A glutamate on a helix of Gp62 placed a negative charge amid the largely nonpolar side chains of the site studied here, where the target met a nanobody (VHH).

The target sequence was: MVYRSRMNTPSQLSPFETLCLAVSLCDSQADFARRVGVSPQAASNWIKRDRRAPIEACPFVERAVDDPRVVCETLRPDYQGWVVLRQLMLRGDESLREQKELAG

The starting nanobody was: ELQLVESGGGLVQAGGSLTVSCAASGSTSGILAMGWSRQAPGKERELVAEITIIGVTDYADTVKGRFTISRDNAKNTLYLQMNSLKPEDTAMYYCAALKVLARSGDRFLYWGQGTQVTVSG

Modelled complex:
Amino acid sequence: MVYRSRMNTPSQLSPFETLCLAVSLCDSQADFARRVGVSPQAASNWIKRDRRAPIEACPFVERAVDDPRVVCETLRPDYQGWVVLRQLMLRGDESLREQKELAG
Amino acid sequence: ELQLVESGGGLVQAGGSLTVSCAASGSTSGILAMGWSRQAPGKERELVAEITIIGVTDYADTVKGRFTISRDNAKNTLYLQMNSLKPEDTAMYYCAALKVLARSGDRFLYWGQGTQVTVSG
């Protein structure tokens, strides 16, 4: 919501503000839906009804727009599992690196 | 620097209509949303209507069905069409813009100087 914060005071983006920013970084709402891998109706529901992205979609939104302001932690700061998810991603990268070395 | 200038305020009879405008100029990049707030003497400033960069609108319950927010991107101008005006709508109307900085991701709310709307009768 545009005016709930104090005037000209830096603060964290809300889930809805982050979602709007994410969509604005795409060519259109339809393009946003395509990049994330969801139907246009799902994207519309997130914006108009839910005013936030669902937790399970956040990694895909983050990768789709590739902007440091639009990450899982700003899309859904209410979900406490992001620390664990980030650690699992690090382990996956190490496994891929190890596989490449063995193939050589 | 981002500048917001309101216009179109004035005196109108109860039941009448009025459109207020807000021209945005200067550093307009990074605007995520714009909107209108109002403040009557002795009262707190209240949100009236908002529109996001992707076109999603929202309204205060006290104005739903009577007020319409819109934006003309070609003119960088925000509008508030006010119909069925009541004496309770008398207030200074302020344009606001939410800007998100690219470098820090910080959000800042910019305000215009306001335009007075007075509803008599």

Residues were numbered sequentially along each chain, rather than by an antibody scheme. Every structure and effect on binding was computed, not measured.

That glutamate, target E17, initially touched binder L32 in CDR1 and L98 and R107 in CDR3. CDR2 lay against target F16, C20, V23, S24 and I47, while CDR3 also followed the target's N-terminal loop. Each mutant was made from, and compared with, the best design so far, termed the incumbent.

## Mutant 1: L32G/A102R

In predicted binding, L32G/A102R was severely impaired. Binder L32 had rested against target E17, C20 and L21, while A102 had grazed target R69. The mutant could not be placed reliably. Loss of the leucine's packing was a plausible cause, although the arginine may have contributed.

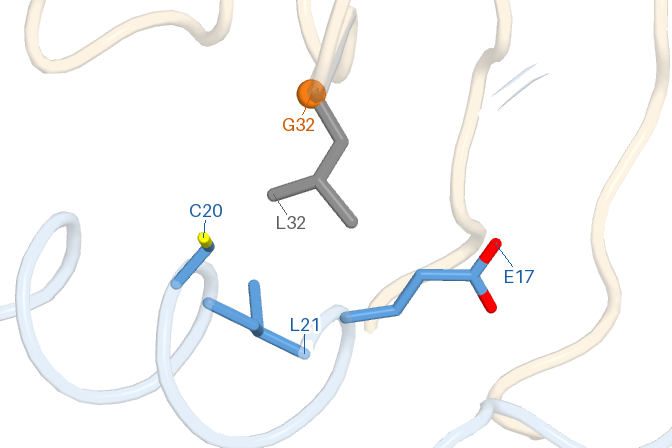
L32G overlaid on the earlier pose, with the old side chain gray, the new residue orange, and target E17, C20 and L21 blue. These views use one predicted model apiece and draw its polar contacts as dashes; the text counts only contacts that most of the models share.

## Mutant 2: L98K/D106L

With L98K/D106L, modelled binding rose. At binder position 98, packing against target E17 became a salt bridge, a seemingly better use of the carboxylate. Binder L106 only brushed target S11, where aspartate had contacted P10, and binder R107 gained a backbone hydrogen bond with S11. Both mutations were carried forward, their contributions unresolved.

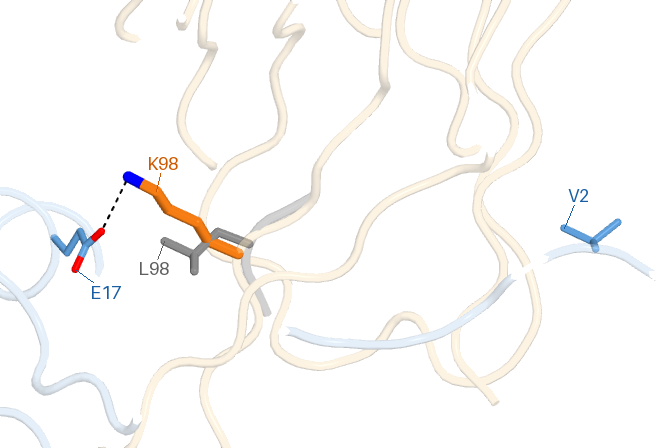
L98K with target V2 and E17.

## Mutant 3: K98E/G105S

K98E/G105S counted as a heavy loss for predicted binding, and no dependable pose emerged. Binder K98 had paired with target E17, so glutamate probably turned attraction into repulsion. Serine may also have crowded the spot where binder G105 skimmed target S11, Q12, L13 and R69.

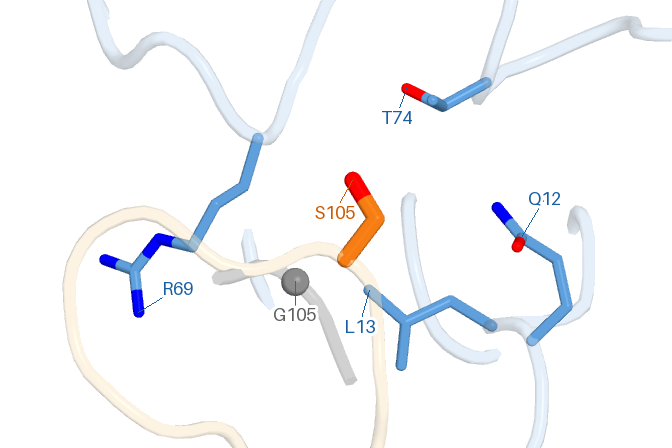
G105S with target Q12, L13, R69 and T74.

## Mutant 4: V100F/A102E

For V100F/A102E, the computed verdict was weaker binding. Binder F100 retained contact with target L13 and reached R69, but position 102 lost its backbone hydrogen bond to that arginine, and the glutamate formed no salt bridge. Binder L32 also lost its packing with target E17 and C20, suggesting a wider disturbance.

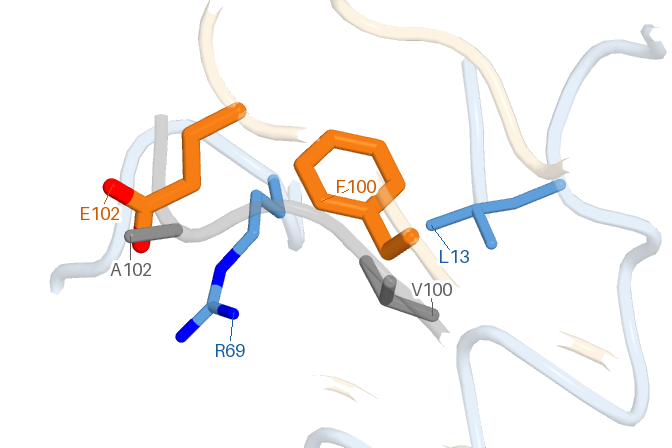
V100F/A102E with target L13 and R69.

## Mutant 5: T52M/S104V

In predicted binding, T52M/S104V was improved. Binder M52 kept threonine's contacts with target F16 and C20 and extended to E17, while V104 lightly met target R69. Fuller coverage of the helix may have outweighed the packing lost by binder I53 on target S24 and binder V100 on target L13. Both mutations entered the incumbent.

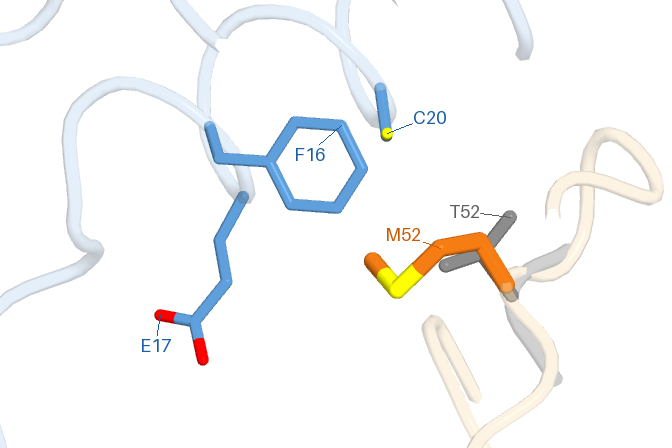
T52M with target F16, E17 and C20.

## Mutant 6: R107Y

When R107Y was tried, modelled binding rose, and the mutation was kept. Tyrosine gave up the salt bridge to target E17 but preserved the backbone hydrogen bond with S11 and broadened packing from L13 to S11 and Q12. Binder V100 regained target L13, and binder F108 reached target T9. A closer fit to the loop apparently outweighed both the lost charge pair and the approach of binder E50 to the like-charged E17.

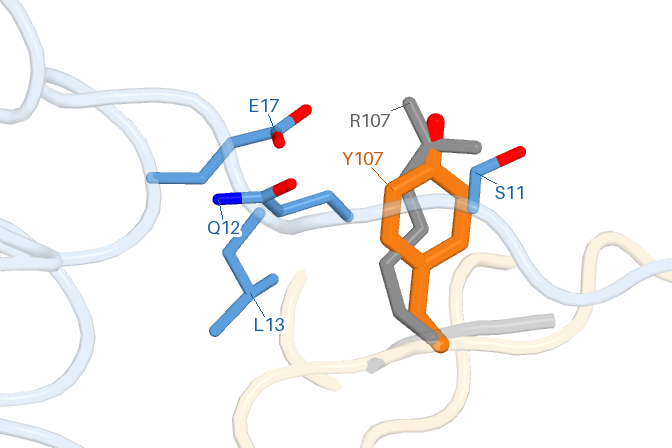
R107Y with target S11, Q12, L13 and E17.

## Mutant 7: Y107L/L109Y

Y107L/L109Y amounted to a loss for predicted binding. Binder L107 kept the backbone bond to target S11 and contact with L13, but no longer packed against S11 or Q12, and binder F108 left target N8 and T9. New contacts, including a backbone hydrogen bond between binder Y109 and target N8, evidently did not compensate.

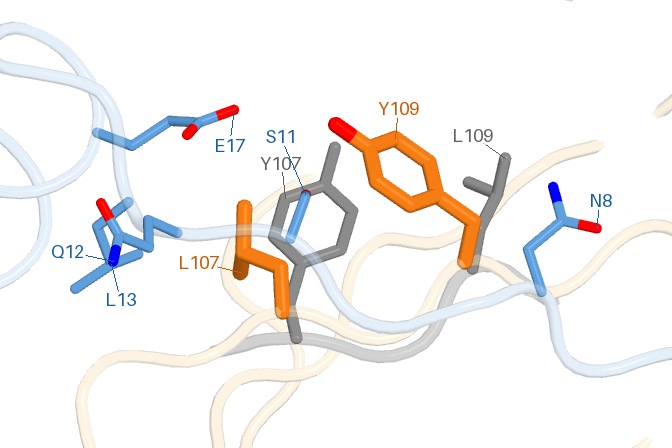
Y107L/L109Y with target N8, S11, Q12, L13 and E17.

## Mutant 8: R103Y/Y107I

The computed verdict on R103Y/Y107I was impaired binding. Binder position 103 remained at the fringe of target P68 and R69. Isoleucine exchanged packing on target S11 and Q12 for E17, and binder F108 again lost target N8 and T9. The resemblance to the leucine mutant suggested that aliphatic side chains supported this loop less well than tyrosine's broad ring.

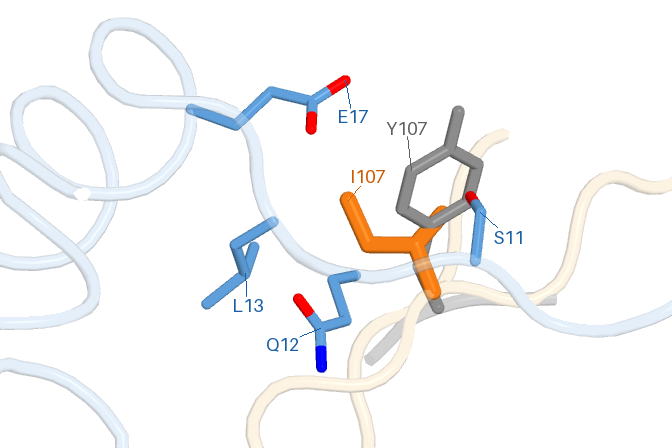
Y107I with target S11, Q12, L13 and E17.

## Mutant 9: M52K/L101Q

As to binding, M52K/L101Q was predicted to be impaired. Binder K52 still lay against target F16 and C20 but lost E17, despite their opposite charges. Binder Q101 preserved the backbone hydrogen bond to target R69, leaving a charge beside a nonpolar patch as the likelier cost.

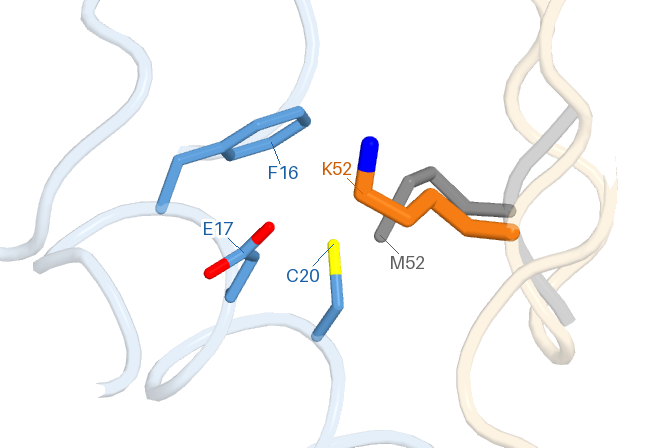
M52K with target F16, E17 and C20.

## Mutant 10: V104Y/L109Q

With V104Y/L109Q, modelled binding dropped sharply, and the bound arrangement became uncertain. Binder V104 and L109 had made only glancing contact with target R69 and R6, respectively, so their contacts did not explain so large an effect.

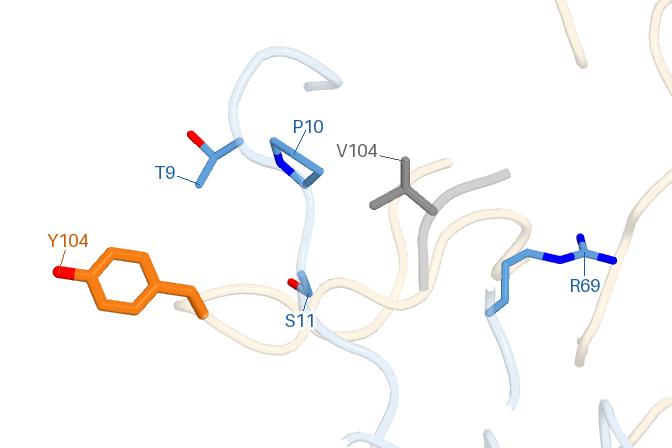
V104Y overlaid on the earlier pose, with target T9, P10, S11 and R69.

## Mutant 11: I54F/V104S

I54F/V104S ranked as a major loss for predicted binding. Binder I54 had nestled among target C20, V23, S24 and I47, and phenylalanine lost I47. Binder position 104 still grazed target R69. The rigid ring may have fitted the patch poorly, although its effect was not separated from that of the serine.

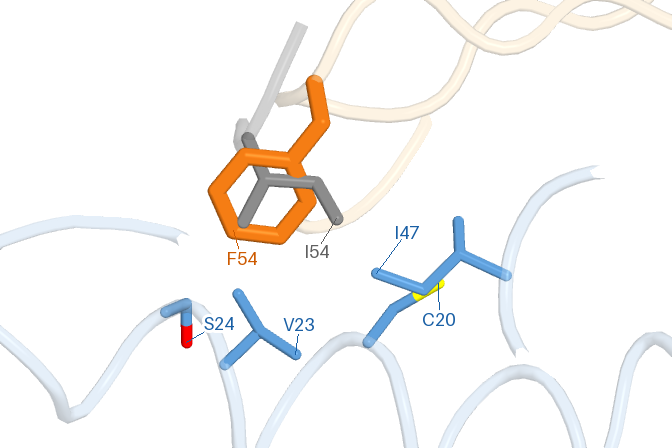
I54F with target C20, V23, S24 and I47.

## Mutant 12: L101E/Y110I

For L101E/Y110I, the computed verdict was roughly equivalent binding, and the incumbent stood. Binder position 101 bonded to target R69 through its backbone, which glutamate could supply as well as leucine. Binder position 110 had no persistent target contact before or after.

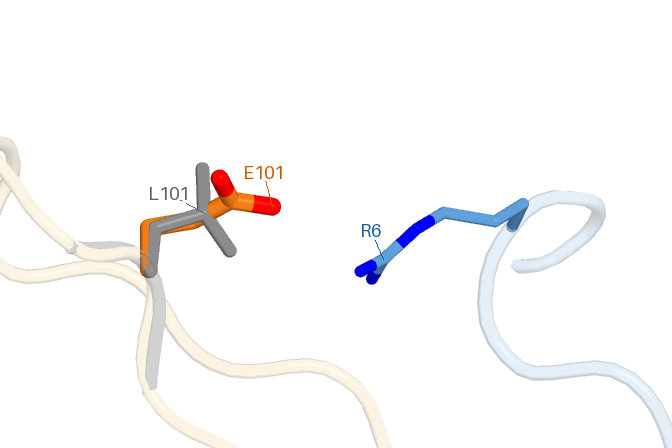
L101E with target R6.

## Mutant 13: F108D

In predicted binding, F108D was essentially unchanged, and it was not adopted. The binder's ring had covered target N8, T9 and P10, whereas aspartate lay against R6 and formed a salt bridge with it. Binder L101 also gained target P10. The new interactions apparently balanced the lost packing.

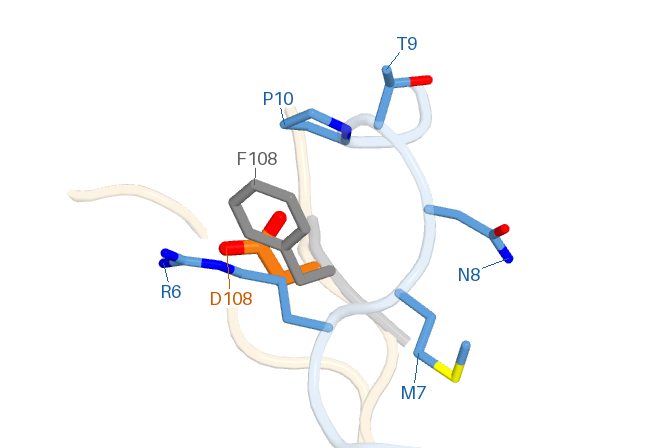
F108D with target R6, M7, N8, T9 and P10.

## Mutant 14: D58Y/K98V

When D58Y/K98V was tried, modelled binding fell steeply, leaving no trustworthy pose. The mutations removed the charges that had paired binder D58 with target R51 and binder K98 with target E17. Either lost salt bridge, or both, could have been responsible.

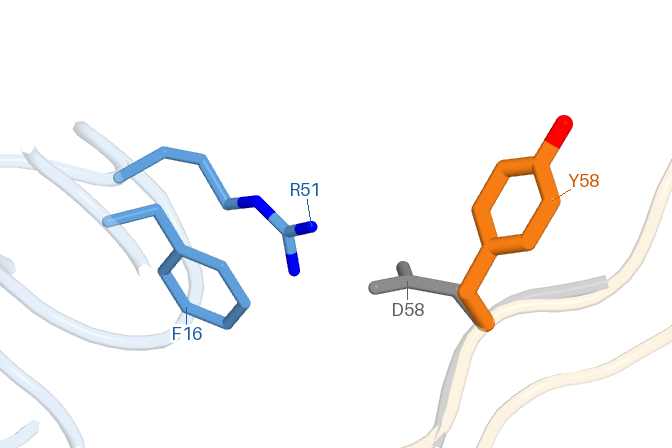
D58Y overlaid on the earlier pose, with target F16 and R51.

## Mutant 15: I54S/L106T

I54S/L106T represented a large loss for predicted binding. Binder S54 barely reached target C20 and abandoned V23, S24 and I47, while binder T106 kept target P10 and S11 but lost Q12. The small, polar serine probably did most of the damage by uncovering the hydrophobic patch.

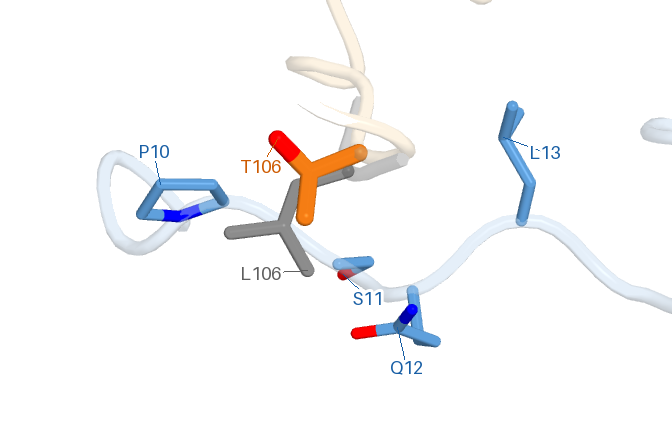
L106T with target P10, S11, Q12 and L13.

## Mutant 16: V104L

The verdict on V104L was comparable predicted binding, so valine stayed. Either side chain only skimmed target R69, consistent with a peripheral position. New contacts from binder L2 and Y110 to target S5 brought no evident benefit.

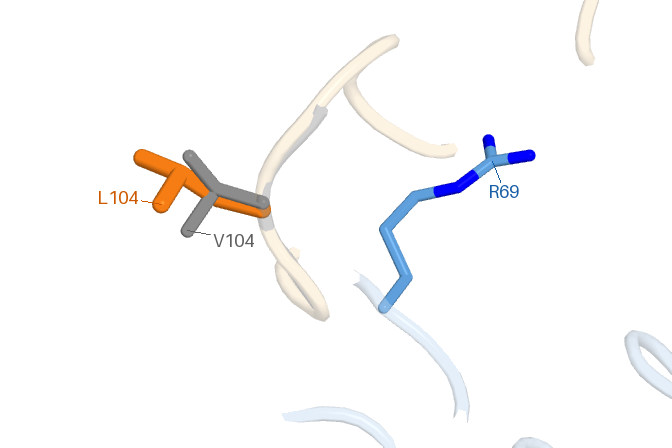
V104L with target R69.

## Mutant 17: G105M/F108N

In modelled binding, G105M/F108N was impaired. Binder M105 kept the backbone hydrogen bond with target L13 and added packing against R69 and T74, but binder N108 merely brushed target T9 and P10. Asparagine may have surrendered the ring's packing without the compensating salt bridge of aspartate, although a cost from replacing the flexible glycine remained possible.

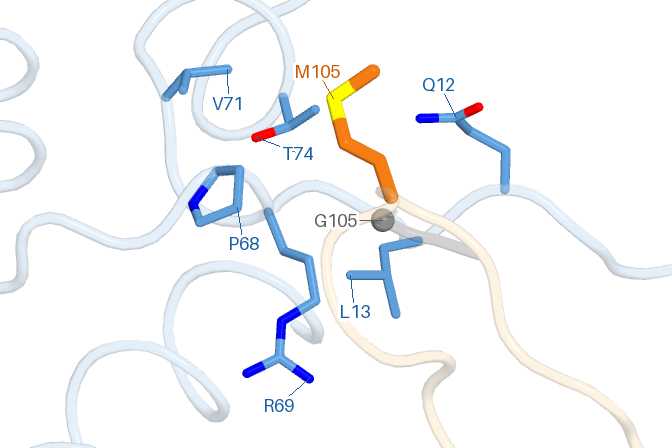
G105M with target Q12, L13, P68, R69, V71 and T74.

## The resulting design

The best design carried T52M/L98K/S104V/D106L/R107Y. It was predicted to bind far better than the start, with a confidently modelled interface.

Its sequence was: ELQLVESGGGLVQAGGSLTVSCAASGSTSGILAMGWSRQAPGKERELVAEIMIIGVTDYADTVKGRFTISRDNAKNTLYLQMNSLKPEDTAMYYCAAKKVLARVGLYFLYWGQGTQVTVSG

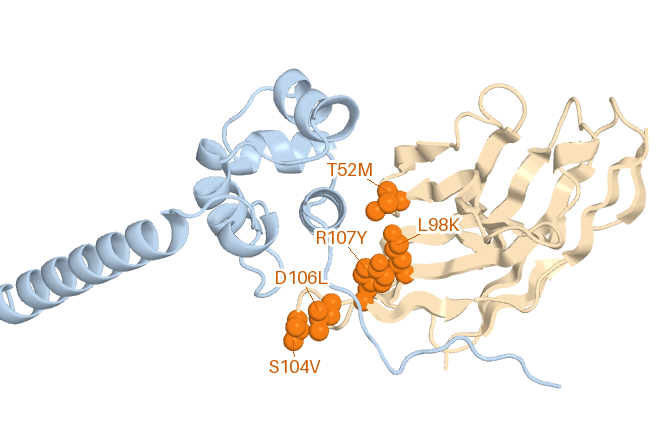
The final complex, with the target pale blue, the binder pale orange and the side chains that differ from the start as orange spheres.

Against the target's helical face, the predictions favored nonpolar binder side chains of suitable shape: L32 over target C20 and L21, M52 across target F16, E17 and C20, and I54 reaching target V23 and I47. Alongside this packing, they favored complementary charges, with binder K98 opposite target E17 and binder D58 opposite target R51.

Along the target's N-terminal loop, the clearest preference was for tyrosine at binder position 107, accompanied by L106 and by backbone hydrogen bonds to target S11 and L13. Binder position 108 accepted either phenylalanine for packing or aspartate to pair with target R6.

Although the evidence came from paired mutations, the predictions favored avoiding glycine at binder position 32, lysine at 52, a small polar or bulky aromatic residue at 54, removal of the positive charge at 98, and aliphatic replacements for Y107.